Interviewer: The target is a nitroreductase from Anaerolineales: MKTTEREPVTGLKRFLFRAPIFLYRIGLGGLLGKRFLLLNHIGRKSGKQRQTVLEVVNHDKETDTFYIASGFGKKSDWYLNILEHPKVNIQVGWRKMAVTAVPLTPEESGQAMVDYARRYPTAAKNLSKILGFEVSTEEEYRTVGREHIPFIALKPR

The starting minibinder is: DIKKEITARILSILSKPLIEYARENGDDRLLSQLEKFMDILKEGGATAQDYIALFINILNYLQ

Here is the predicted structure of the unmutated complex.
Amino acid sequence: MKTTEREPVTGLKRFLFRAPIFLYRIGLGGLLGKRFLLLNHIGRKSGKQRQTVLEVVNHDKETDTFYIASGFGKKSDWYLNILEHPKVNIQVGWRKMAVTAVPLTPEESGQAMVDYARRYPTAAKNLSKILGFEVSTEEEYRTVGREHIPFIALKPR
Amino acid sequence: DIKKEITARILSILSKPLIEYARENGDDRLLSQLEKFMDILKEGGATAQDYIALFINILNYLQ
Repeated sequence: MKTTEREPVTGLKRFLFRAPIFLYRIGLGGLLGKRFLLLNHIGRKSGKQRQTVLEVVNHDKETDTFYIASGFGKKSDWYLNILEHPKVNIQVGWRKMAVTAVPLTPEESGQAMVDYARRYPTAAKNLSKILGFEVSTEEEYRTVGREHIPFIALKPR
Repeated sequence: DIKKEITARILSILSKPLIEYARENGDDRLLSQLEKFMDILKEGGATAQDYIALFINILNYLQ
């Protein structure tokens, strides 16, 4: 890596990490309705407040529980942060809520992926393509959720 | 509708510097994901929210 490459990469990295928050705040959140939330979480190593925009994969209106998923698995920083510090605050539309993050079991994540594919069939198909899966049946989506995509319930507290 | 076409164009523009980043850093997985995303944007047929959700999922890979 050359010195000049570091400067463009640093600016690009900062932009990339800020862009989801910026898109949410500039009114694309208005287009997104309740499809996205802003997660406020604590960096597990730094102790600092962090913000991440995530897709709402389901909302159980009876319990007012929001569901999120780590599409790229168990290594993402936000996922690990809320496992360590599960009492967090979210914003969905204009609502600010205190919640507790509760990871679903692999079997529950399998069903949650099936439910996601029923709710958003085009998004689920495209996400599967990005991840390198050819998925055409509900049982194949269940396997993806069980083995590759951890889901988390954000329960009101 | 017009929202999905505008969204696809904006996301194509934003994806190009991410592709350059992935190529410069030898991140072949991210590069493959972004190239598939560009193909998905070209094919059309998704809603604006579907495209944004997929893009956000890819961006969260970088965090």

Designer: Every structure and binding outcome here comes from computation rather than experiment.

Interviewer: The first trial is L14S, at a leucine in the binder's first helix with no steady target contact. Does predicted binding go down?

Designer: No, it stays about level. Serine only grazes the target's Leu16, so this position seems to contribute little. The starting design remains the baseline, the best design so far.

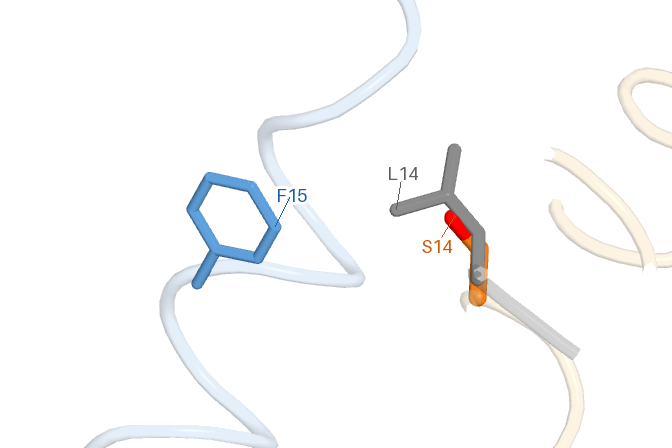
L14S near target Phe15, with the old side chain gray, the new one orange and the target blue. Only one of the repeated predictions is pictured each time, with dashes for its possible hydrogen bonds; the text follows the consensus of the predictions, so the two can differ.

Interviewer: Q49G, A53S and N57L change the third helix. Binder Gln49 touches target Leu32 and Arg35, Ala53 rests against target Phe36 and Glu55, and Asn57 hydrogen-bonds to that glutamate. Do they sacrifice predicted strength?

Designer: Yes, a great deal of it. The binder can no longer be placed reliably, so contacts cannot tell us which mutation is responsible.

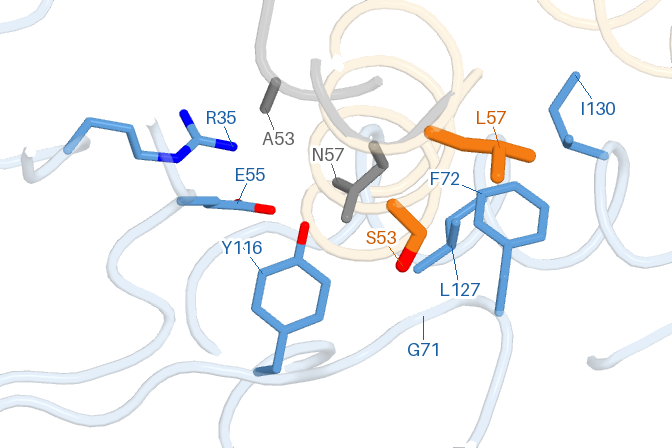
N57L and A53S laid onto the baseline's pose, near target Glu55, Phe72 and Leu127.

Interviewer: Next come N25V, R29I and D50Q. Binder Asn25 has no steady contact, Arg29 brushes target Phe72, and Asp50, in the third helix, forms a salt bridge with target Arg35. Is the modelled hold reduced?

Designer: Yes, sharply. Gln50 touches target Ala123 but loses the salt bridge, Val25 and Ile29 make no lasting contact, and hydrogen bonds to target Lys129 and Glu55 disappear. The lost charge is a plausible cause, though it isn't isolated.

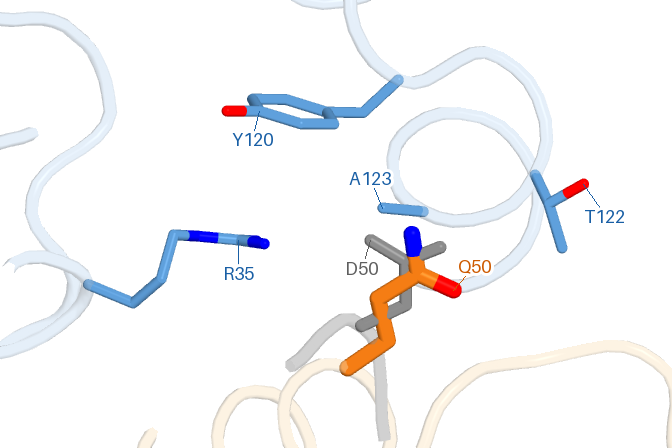
D50Q beside target Arg35, Thr122 and Ala123.

Interviewer: Take G45E, L54A and N57L. Binder Gly45 sits in a loop without steady contact, Leu54 lies against target Asn126, Leu127 and Ile130, and Asn57 bonds to target Glu55. Do they do anything to predicted binding?

Designer: Yes, they strengthen it, and all three enter the baseline. Leu57 nestles among target Phe72, Leu127 and Leu131, while Glu45 and Ala54 only skim the surface. Covering that hydrophobic patch may outweigh the lost hydrogen bond, but the gain belongs to the set.

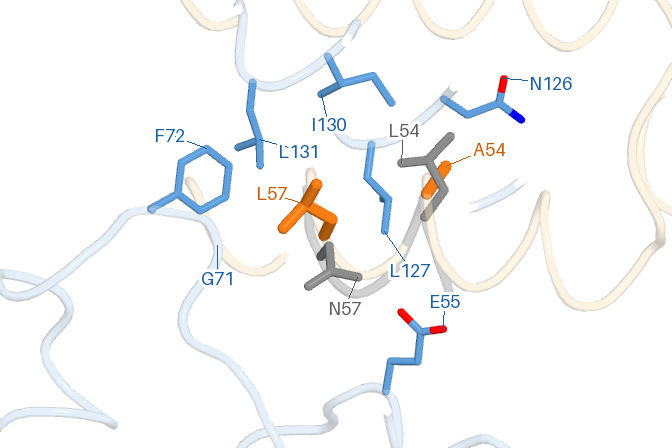
N57L and L54A among target Glu55, Phe72, Leu127, Ile130 and Leu131.

Interviewer: Binder Ile40, in the second helix, touches target Asn126, Lys129 and Ile130, loop residue Thr47 has no steady partner, and Leu57 covers that patch. Say whether I40V, T47S and L57N hurt or help predicted binding.

Designer: They hurt badly. Asn57 regains its bond to target Glu55 but loses Phe72 and Leu131, and Val40 keeps only target Asn126. The hydrogen bond apparently cannot repay the lost packing.

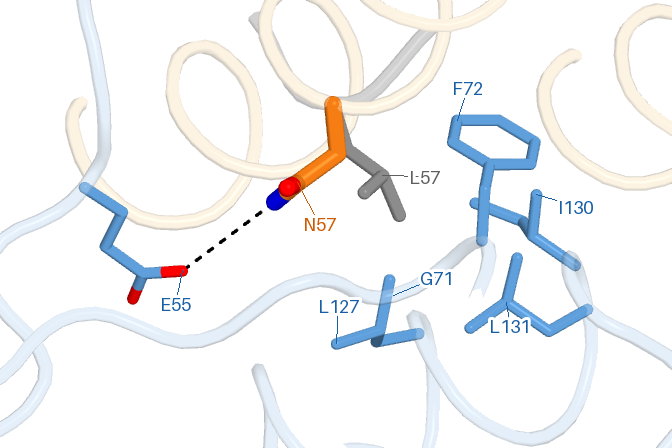
L57N with target Glu55, Phe72, Leu127 and Leu131.

Interviewer: Does T47N, at that same loop threonine, make a better or worse predicted binder?

Designer: Neither; it stays comparable and isn't kept. Asparagine finds no steady partner either, which probably explains the tolerance.

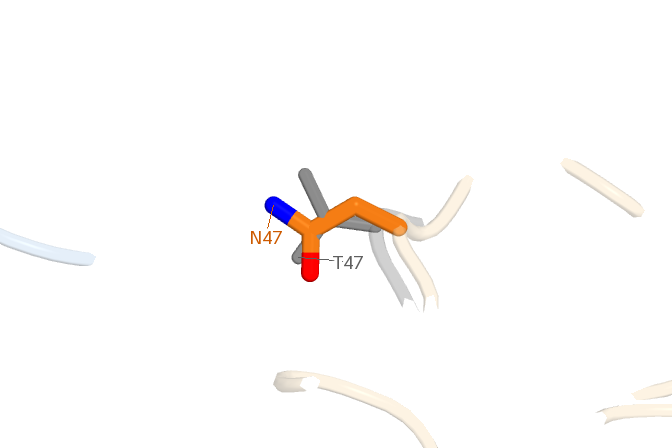
T47N, with no target residue close enough to draw.

Interviewer: Now I56M, L57S and L62I, in the third helix. Binder Ile56 touches target Phe36 and Val53, Leu57 the hydrophobic patch, and Leu62 target Phe17. Does predicted binding go down?

Designer: Yes, a long way. Ser57 hardly reaches the patch, Met56 trades target Phe36 for Pro20, and Ile62 keeps target Phe17. Poorer nonpolar contact at 57, and perhaps 56, is the likely reason.

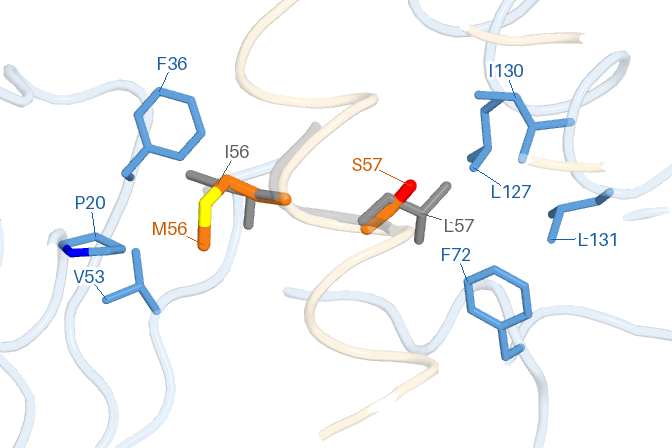
L57S and I56M with target Pro20, Phe36, Val53, Phe72 and Leu127.

Interviewer: Does A53S alone, where the binder's alanine meets target Phe36 and Glu55, sacrifice predicted strength?

Designer: Yes, heavily, although serine keeps Phe36 and adds a hydrogen bond to Glu55. A hydroxyl must shed water to enter an interface, and in a snug site that may cost more than the bond returns.

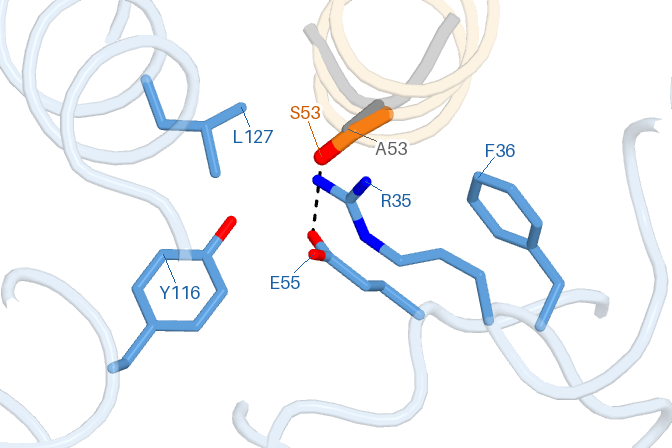
A53S beside target Phe36, Glu55 and Tyr116.

Interviewer: Consider I40L, A46G and I58F. Binder Ile40 touches target Asn126, Lys129 and Ile130, loop residue Ala46 grazes target Thr122 and Asn126, and Ile58 leans on target Ile130. Is the modelled hold reduced?

Designer: Yes, greatly. Phe58 keeps its contact, but Leu40 loses target Lys129, and binder Lys36 loses its hydrogen bond to that residue's backbone. Despite new contacts elsewhere, the altered shapes may spoil the fit against this target helix.

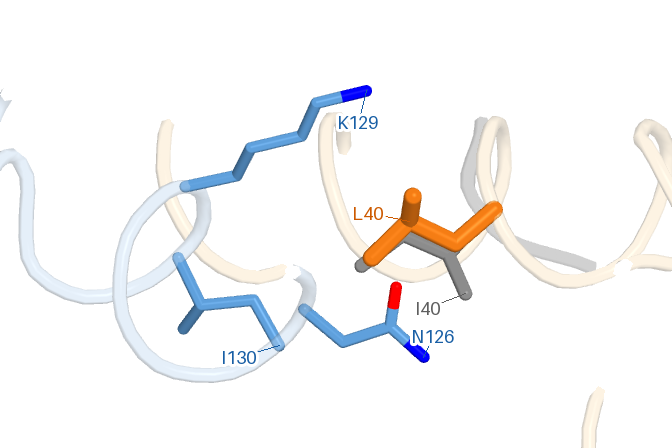
I40L against target Asn126, Lys129 and Ile130.

Interviewer: I40V, D50S and L57T replace that same isoleucine, the aspartate paired with target Arg35, and the leucine on the patch. Do they affect predicted binding at all?

Designer: Yes, they weaken it severely. On the target, Val40 loses Lys129, Ser50 loses the Arg35 salt bridge, and Thr57 no longer reaches Leu131. Any of these could contribute.

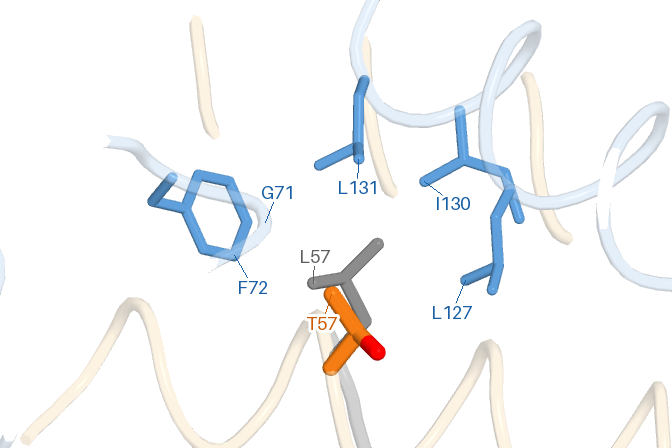
L57T near target Phe72, Leu127 and Leu131.

Interviewer: Binder Pro17, in the first helix, just brushes target Leu12. Say whether P17E hurts or helps predicted binding.

Designer: Neither, so proline stays. Glutamate grazes target Lys13 without forming a salt bridge, probably too faint a contact to matter.

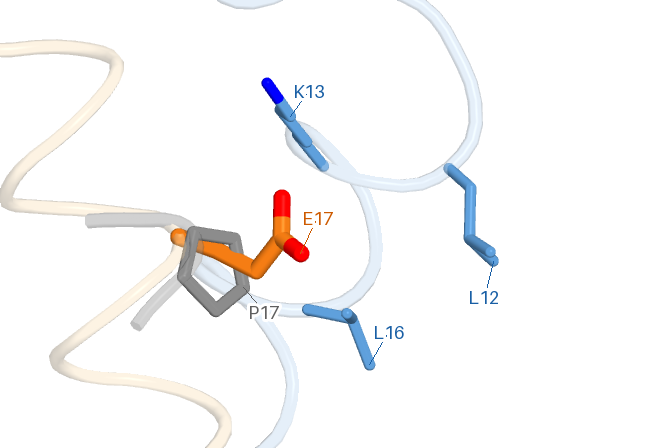
P17E near target Leu12, Lys13 and Leu16.

Interviewer: Binder Gln49 now rests against target Arg35. Does Q49G make a better or worse predicted binder?

Designer: Neither; it is comparable, and the baseline stands. Glycine only skims target Arg35 and Phe36, so the glutamine side chain looks dispensable.

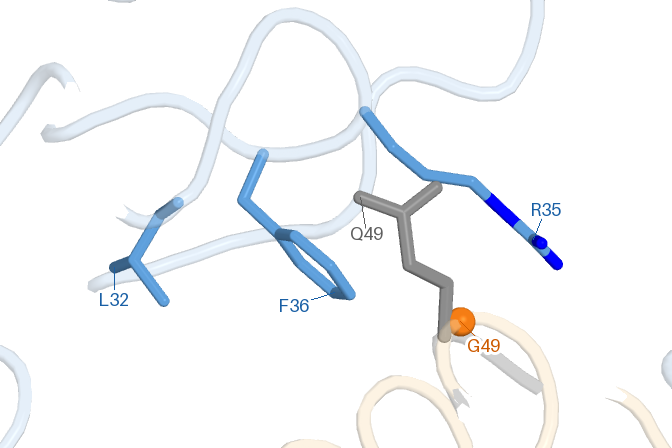
Q49G beside target Leu32, Arg35 and Phe36.

Interviewer: Next are R29K, L57T and N60E. Binder Arg29 brushes target Phe72, Leu57 covers the patch, and Asn60 hydrogen-bonds to the backbone of target Val53. Does predicted binding go down?

Designer: Yes, it goes down. Lys29 still brushes Phe72, Thr57 loses target Leu131, and Glu60 exchanges the backbone bond for contact with target Leu54 and Phe72. Either loss might explain the decline.

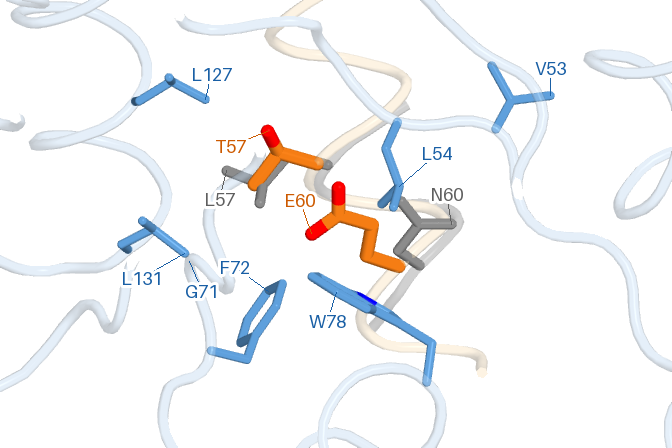
N60E and L57T with target Val53, Leu54, Phe72 and Leu131.

Interviewer: Binder Gln33, in the second helix, lies against target Phe72 and Ile130. Does Q33M do anything to predicted binding?

Designer: Yes, it strengthens it, and joins the baseline. Methionine touches the same residues, and its flexible, nonpolar chain probably suits them better than a polar amide does.

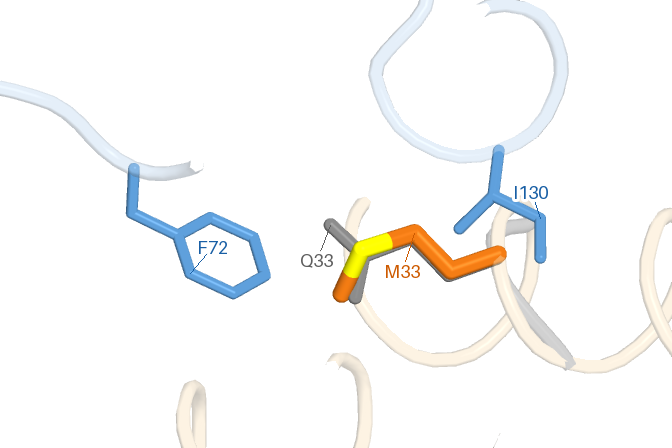
Q33M against target Phe72 and Ile130.

Interviewer: Say whether L57D, replacing the leucine on target Phe72, Leu127 and Leu131, hurts or helps predicted binding.

Designer: It hurts greatly. Aspartate keeps only Leu127 and brings a negative charge close to target Glu55. Repulsion probably compounds the loss of hydrophobic contact.

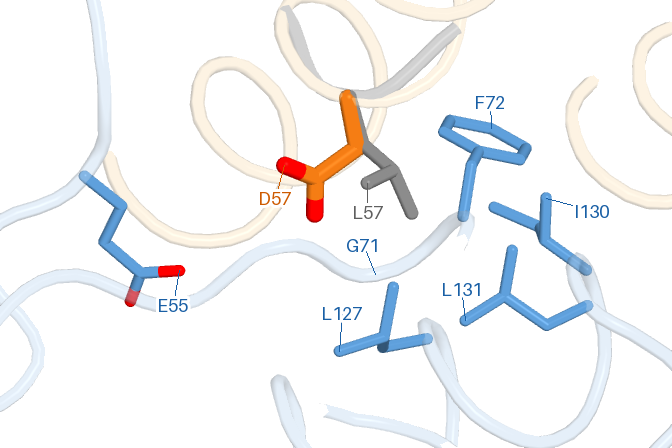
L57D near target Glu55, Phe72, Leu127 and Leu131.

Interviewer: Binder Met33 touches target Phe72 and Ile130, Ala53 meets target Phe36 and Glu55, and Ile58 leans on target Ile130. Do M33F, A53H and I58L make a better or worse predicted binder?

Designer: A far worse one. No dependable bound arrangement emerges, so there are no contacts to interpret. Histidine may crowd the alanine's site, but that is conjecture.

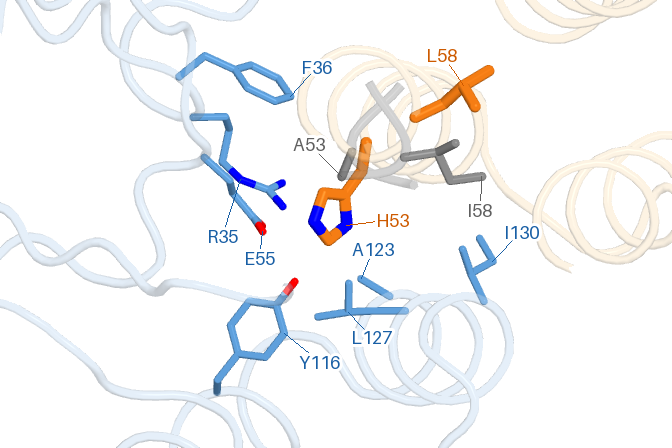
A53H and I58L laid onto the baseline's pose, near target Phe36, Glu55 and Ile130.

Interviewer: Which design comes out best overall?

Designer: The one carrying Q33M, G45E, L54A and N57L. It is predicted to bind far better than the start, with a confidently modelled interface: DIKKEITARILSILSKPLIEYARENGDDRLLSMLEKFMDILKEGEATAQDYIAAFILILNYLQ

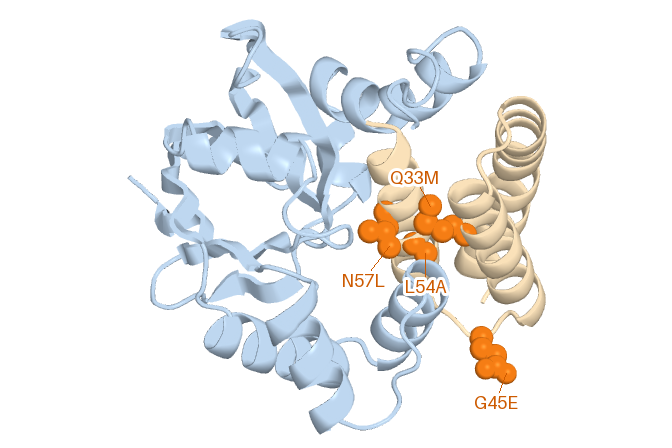
The final complex, with the target pale blue, the binder pale orange and the changed side chains as orange spheres.

Interviewer: What does this target want from a binder?

Designer: The predictions favor nonpolar cover over target Phe72, Leu127, Ile130 and Leu131, supplied by leucine at binder position 57 and methionine at 33. They also favor a small, nonpolar alanine at 53, against target Phe36.

The favored design keeps binder Ile40 and Ile58 on target Ile130, and Ile56 on target Phe36 and Val53. Its polar anchors include Asp50, paired with target Arg35, and Asn60, bonded to the backbone of target Val53. These positions change only alongside others, so their individual importance is less certain. Binder positions 14, 17, 47 and 49 tolerate the single mutations tried.

The predictions argue against polar residues at 57, including a negative charge beside target Glu55, and against serine or possibly anything bulkier at 53. At both positions, designs with nonpolar packing fare better than those offering Glu55 a hydrogen bond.